# Mutating a minibinder against a Copia-like N-terminal domain

The starting design was a 92-residue helical minibinder that lay against its target through helices 3 and 4 and the loop between them. The target was a retrotransposon Copia-like N-terminal domain-containing protein from flowering plants (Mesangiospermae), possibly just one domain of it. Nothing was measured: every structure and outcome here came from a prediction model.

Target sequence: MSLPPSSNTSSPTTKNVTPPSKTTPSLLVISNITSLIPIKLSSNNYLLWQSLFEPILRGHKLMQLLDGTIPALVPVTSPWYEKDQLLLSWINATLSESILPYIVGISSAKKAWDLLQQRYASVTPTYVISLK

Starting binder sequence: SSEENRALIERLRREGFLTAEDADRLLDLAAEDDDPEQVRALLEALPRQREAAKEYGYPEETQEHSRRDLSKALIATLRGRRDERRRREAAQ

Binder helix 3 covered the target's Ser35, Pro38 and Ile39 and reached across to its Leu52. Helix 4 followed a target helix from Leu48 to Arg58, while the binder's Tyr56 and Tyr58 met the target's His60. All mutations were in the binder, and each mutant was compared with the parent sequence, meaning the best design up to that point.

## Lysine in place of Ala45, proline in place of Glu55 and Leu70

Ala45 had rested on the target's Pro38 and Leu70 on the target's Leu52, while Glu55 had no steady partner. Predicted affinity was much lower with the three mutations, and the model found no reliable pose. Two prolines may have disrupted the binder's helices, though the changes could not be judged separately.

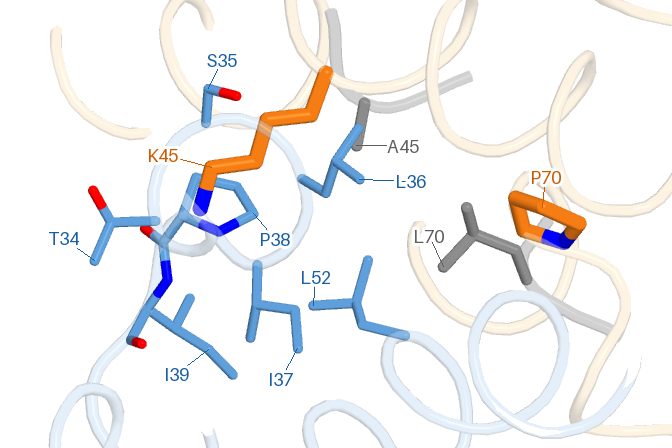
Pro70 and Lys45 laid onto the parent's pose near target Pro38 and Leu52, with old side chains gray, new ones orange and target residues blue. Only one of the repeated predictions is pictured each time, with dashes for its possible hydrogen bonds; the text goes by what most predictions agree on, which may be fewer bonds.

## Alanine in place of Glu84

Glu84, toward the end of helix 4, had made no consistent contact with the target. The alanine mutant was predicted to bind far more weakly, and its placement was uncertain. The contacts offered no explanation.

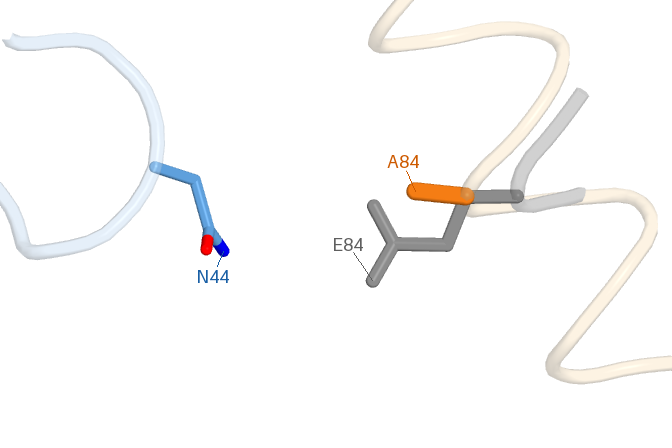
Alanine in place of Glu84, laid onto the parent's pose near target Asn44.

## Histidine in place of Arg48

From helix 3, Arg48 had leaned on the target's Ser35. Histidine gave lower predicted affinity and no dependable pose. Its shorter, largely neutral side chain may have lacked arginine's reach and flexibility beside this polar residue.

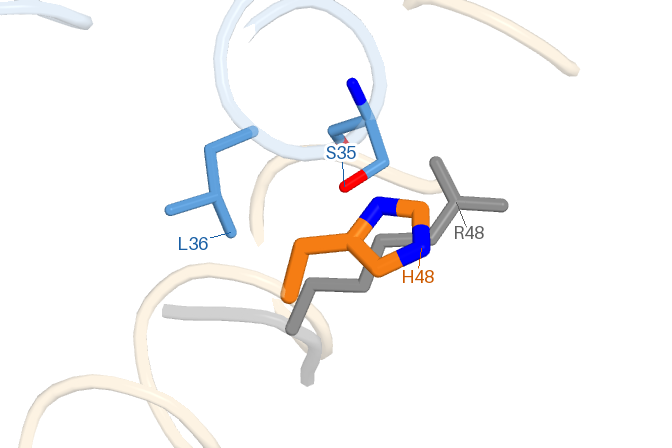
Histidine in place of Arg48, laid onto the parent's pose beside target Ser35 and Leu36.

## Glutamine in place of Ala73

Ala73, on helix 4, had sat against the target's Leu48. With glutamine there, predicted affinity was much lower. The complex could not be modelled with confidence, perhaps because a long polar side chain fitted badly where a methyl group had met a leucine.

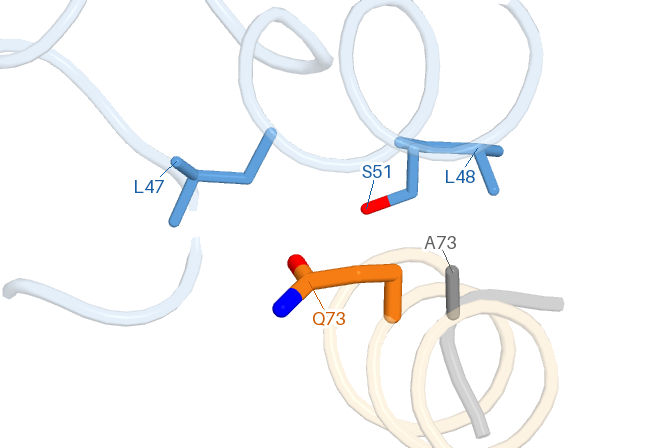
Glutamine in place of Ala73, with target Leu47, Leu48 and Ser51.

## Threonine in place of Gln49

Gln49, on helix 3, had hydrogen-bonded to the backbone of the target's Leu52 and touched its Pro55. The threonine mutant was predicted to bind more weakly and had no trustworthy pose. Threonine is also polar, but was probably too short to reach that backbone.

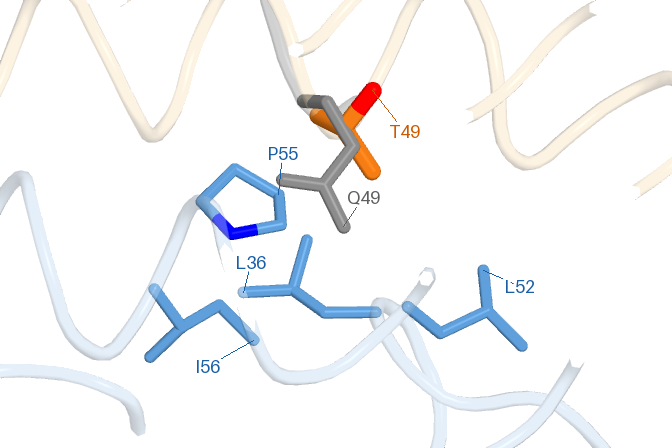
Threonine in place of Gln49, laid onto the parent's pose near target Leu36, Leu52, Pro55 and Ile56.

## Phenylalanine in place of Arg48

This mutation again replaced the arginine that lay against the target's Ser35. Predicted affinity was far lower, and the binder's position was unresolved. A rigid ring with no hydrogen-bonding groups may have been a poor neighbour for the serine and its backbone.

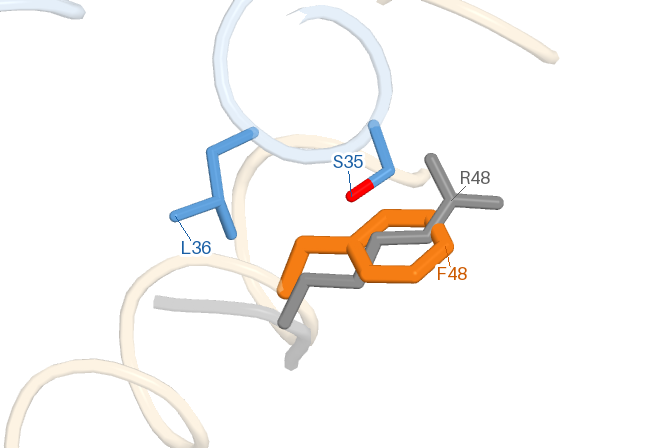
Phenylalanine in place of Arg48, laid onto the parent's pose beside target Ser35 and Leu36.

## Methionine in place of Ala73

Here the alanine facing the target's Leu48 gave way to a longer nonpolar residue. The mutant was predicted to bind much more weakly, without a convincing pose. Since methionine fared as poorly as glutamine, size seemed a likelier problem than polarity.

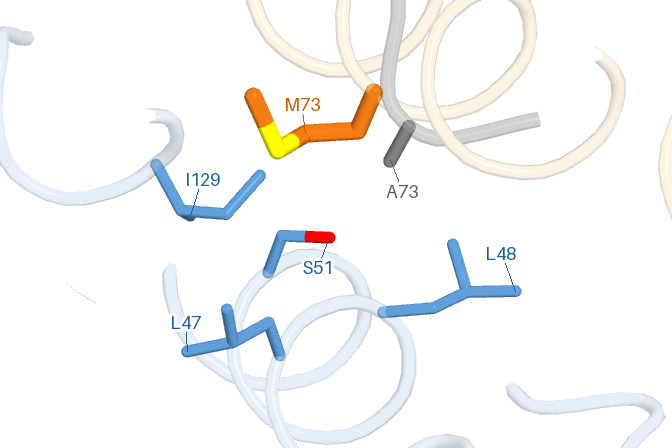
Methionine in place of Ala73, with target Leu47, Leu48, Ser51 and Ile129.

## Lysine in place of Thr77

Thr77, one turn beyond Ala73, had also touched the target's Leu48. Lysine left predicted affinity much lower and the pose in doubt. A charged amine beside that leucine could have been costly to bury.

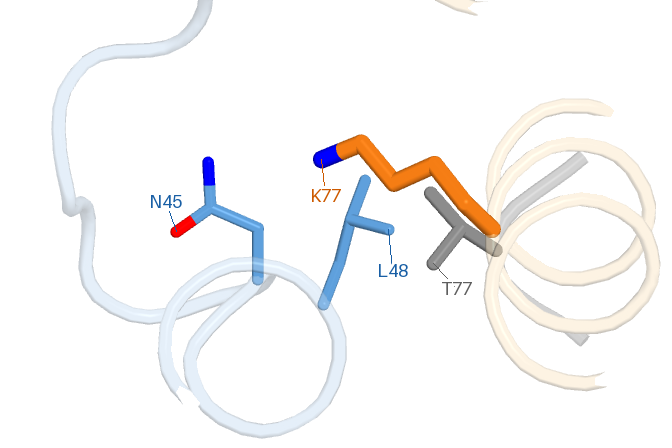
Lysine in place of Thr77, laid onto the parent's pose near target Asn45 and Leu48.

## Valine in place of Ala73

Valine added just two carbons to the side chain that met the target's Leu48. Predicted affinity was lower, though by less than with glutamine or methionine. No reliable pose emerged, and the series suggested that the helices passed too closely here for much more than alanine.

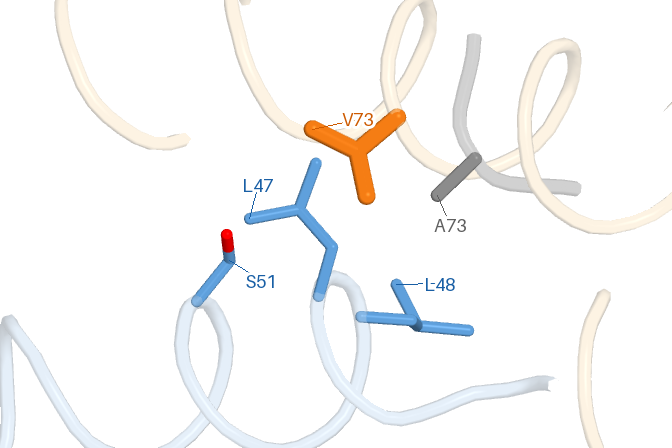
Valine in place of Ala73, with target Leu47, Leu48 and Ser51.

## Lysine in place of Leu74

Leu74, on helix 4, had only grazed the target's Leu48. The lysine mutant was predicted to bind far more weakly and could not be placed with any certainty. So light a contact hardly explained this, although the leucine may also have supported the binder's own fold.

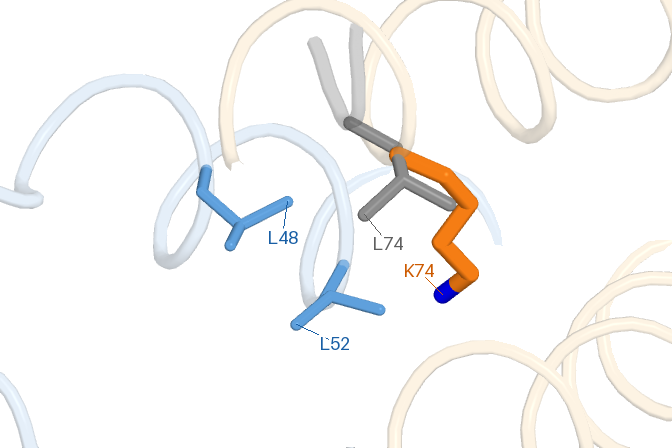
Lysine in place of Leu74, laid onto the parent's pose near target Leu48 and Leu52.

## Tyrosine in place of Arg48

Tyrosine offered a ring with a hydroxyl where arginine had touched the target's Ser35. Much lower predicted affinity followed, with no settled pose. Histidine, phenylalanine and tyrosine had all done worse, suggesting a preference for arginine's flexibility or charge.

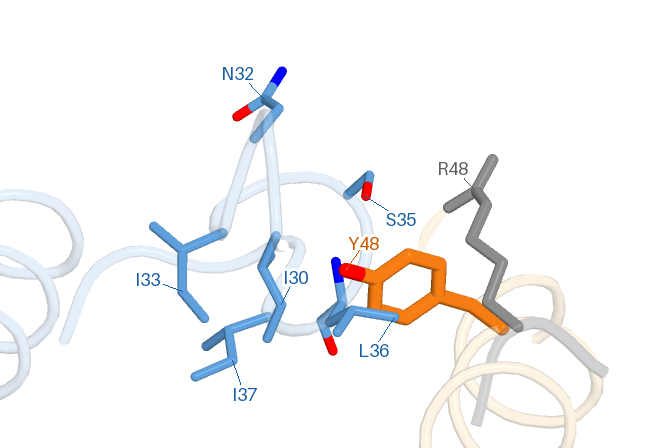
Tyrosine in place of Arg48, laid onto the parent's pose near target Ile33, Ser35, Leu36 and Ile37.

## Isoleucine in place of Thr62

Thr62, early in helix 4, had lain against the target's Arg58. With isoleucine, predicted affinity was much higher, and this mutant became the parent sequence.

Ile62 kept that contact and added the target's Pro55, probably because a larger hydrocarbon suited the proline ring and the arginine's aliphatic stem. Elsewhere, binder Gln49 gained a hydrogen bond to the backbone of target Leu36, binder Ala52 met the same leucine, and binder Tyr56 reached target Val29. The binder's Ala41, Arg48 and Gln49 lost their packing against target Pro38, Ser35 and Pro55, respectively.

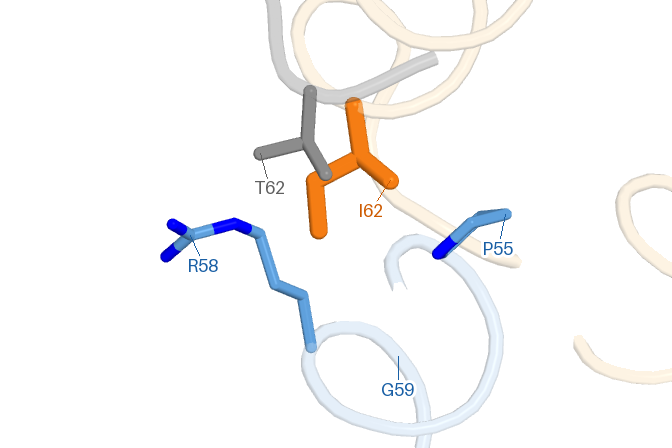
Isoleucine in place of Thr62, with target Pro55, Arg58 and Gly59.

## Histidine in place of Tyr58, serine in place of Asp69, glutamine in place of Thr77

In the binder's loop, Tyr58 had touched the target's Ile56, Gly59 and His60, hydrogen-bonding to the last. Asp69 had sat near the like-charged target Glu54, and Thr77 had brushed the target's Asn44, Asn45 and Leu48. The triple mutant was predicted to bind much more weakly, and its pose was unreliable. Losing the tyrosine's contacts may have outweighed any relief of charge repulsion, but no mutation could be singled out.

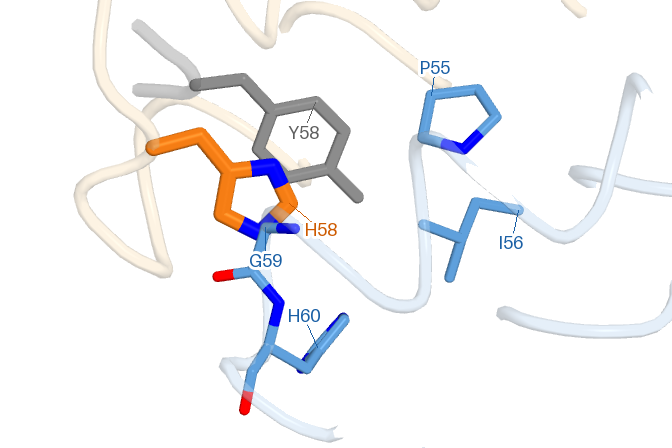
Histidine in place of Tyr58, with target Pro55, Ile56, Gly59 and His60.

## Phenylalanine in place of Ala45

Ala45 still rested on the target's Pro38. Predicted affinity was far lower with phenylalanine, and no clear pose was found. Aromatic rings often stack well on proline, but helix 3 probably lay too close to leave room for one.

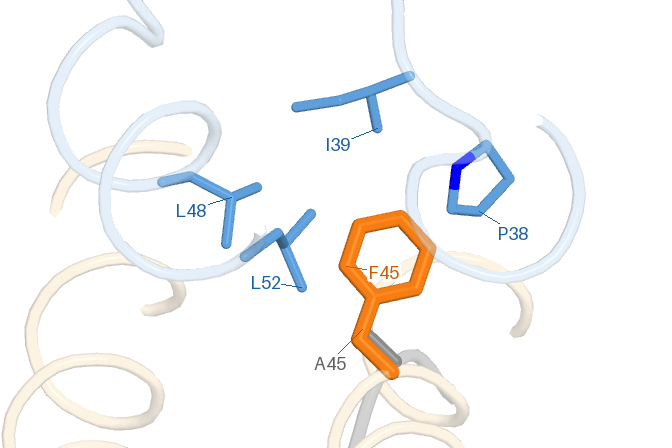
Phenylalanine in place of Ala45, with target Pro38, Ile39, Leu48 and Leu52.

## Tyrosine in place of Ile62

Ile62 had bridged the target's Pro55 and Arg58. The tyrosine mutant was predicted to bind more tightly and took over as the parent sequence.

The pose shifted, and Tyr62 lay on the target's Gly59, where the absence of a side chain may have let a flat ring approach the backbone. Binder Arg48, Ala52 and Tyr56 gained contacts with target Pro38, Ser35 and Leu36, respectively. Binder Leu42 left target Ile39, and binder Tyr56 stopped packing against target His60. The gain could therefore have come partly from the new seating.

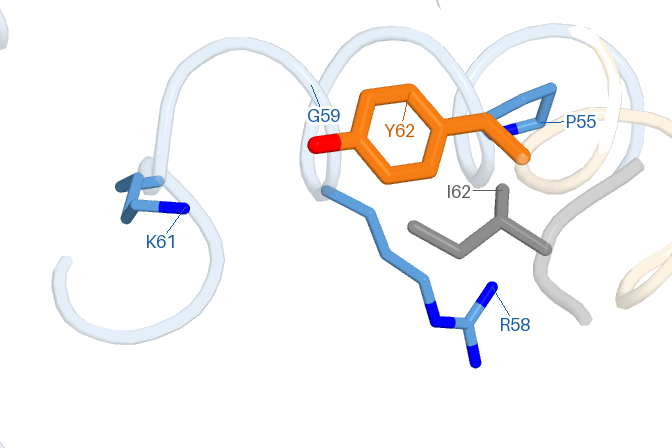
Tyrosine in place of Ile62, with target Pro55, Arg58, Gly59 and Lys61.

## Phenylalanine in place of Leu70

Leu70, midway along helix 4, had contacted the target's Ser51 and Leu52. Phenylalanine made predicted affinity much lower.

The ring kept both partners and added the target's Leu48, which binder Thr77 now touched too. However, the pose moved, and binder Arg48, Ala52 and Tyr56 lost the contacts they had just gained. Extra bulk on helix 4 may have been accommodated at the expense of helix 3.

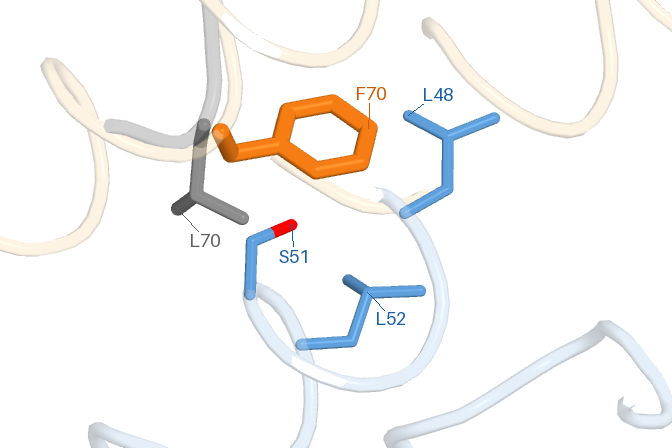
Phenylalanine in place of Leu70, with target Leu48, Ser51 and Leu52.

## Tyrosine in place of Ala52

Ala52, on helix 3, had nestled against the target's Ser35 and Leu36. This mutant was predicted to bind far more weakly, and the model could not place it reliably. The parent's pose probably had no space for a ring there.

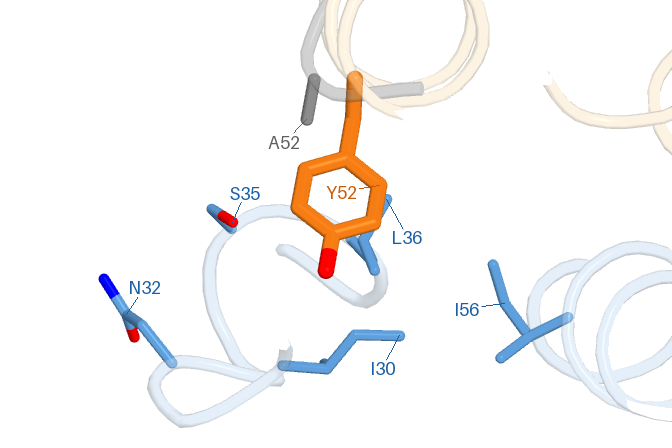
Tyrosine in place of Ala52, laid onto the parent's pose near target Ser35, Leu36 and Ile56.

## Tyrosine in place of Ala52, phenylalanine in place of Leu70, tryptophan in place of Thr77

In the parent sequence, Ala52 had touched the target's Ser35 and Leu36, Leu70 its Ser51 and Leu52, and Thr77 its Asn45. Predicted affinity was higher with the three mutations together, and all were kept.

In a shifted pose, Tyr52 lay against the target's Leu36 and His60 and hydrogen-bonded to the histidine. Phe70 covered the target's Leu48 and Leu52, and Trp77 spread over its Ile39, Asn44, Asn45 and Leu48. Binder Gln38 gained a hydrogen bond to the backbone of target Pro38, binder Ala41 returned to that proline, and binder Leu42 to target Ile39. The binder's Arg48, Gln49 and Tyr56 gave up packing against target Pro38, Leu52 and Leu36, respectively.

Tyr52 and Phe70 had each sharply lowered predicted affinity alone, so their value depended on context. The new pose may have made room for all three rings. Trp77 was never tested alone and could not be given sole credit.

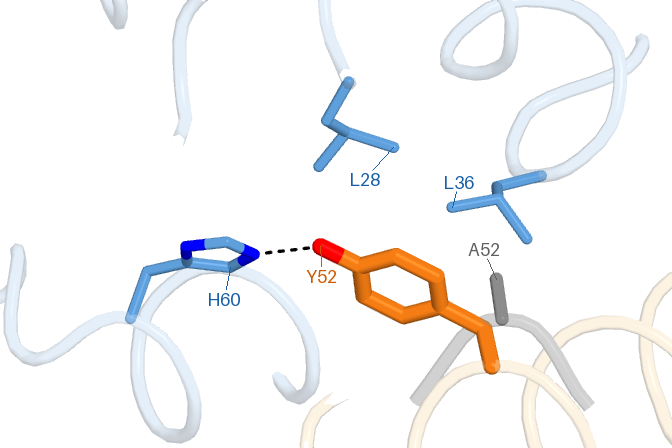
Tyrosine in place of Ala52, with the old binder laid onto the new pose, near target Leu28, Leu36 and His60.

## The final design

The best design overall carried Tyr52, Tyr62, Phe70 and Trp77. It had a confidently modelled interface and was predicted to bind far more tightly than the starting design.

Final binder sequence: SSEENRALIERLRREGFLTAEDADRLLDLAAEDDDPEQVRALLEALPRQREYAKEYGYPEEYQEHSRRDFSKALIAWLRGRRDERRRREAAQ

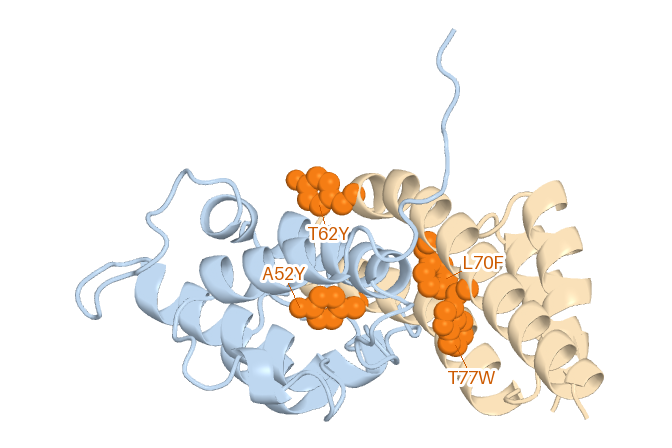
The final complex, with the target pale blue, the binder pale orange and side chains that differ from the start as orange spheres.

## What the predictions favor against this target

The predictions favor nonpolar cover over the target's Ile39, Leu48 and Leu52, supplied by binder Leu42, Phe70, Leu74 and Trp77. Near the target's Arg58 and Gly59, they favor tyrosine at binder position 62, then isoleucine, over threonine. The target's His60 accepted hydrogen bonds from binder Tyr52 and Tyr56 or donated them, while binder Tyr58 lay on target Gly59. Long polar side chains suited the target's backbone: binder Gln38 bonded to that of Pro38, Arg48 to that of Ser35, and Gln49 to those of Leu36 and Leu52.

They also favor keeping alanine at binder positions 45 and 73, opposite target Pro38 and Leu48. They weigh against rings at binder position 48, threonine at 49, lysine at 74 or 77, alanine at 84 and, less certainly, prolines within the helices. The rings at binder positions 52 and 70 were favored only together with Trp77. Binder Asp69 remained close to target Glu54, and removing that like-charge pairing was never tested on its own.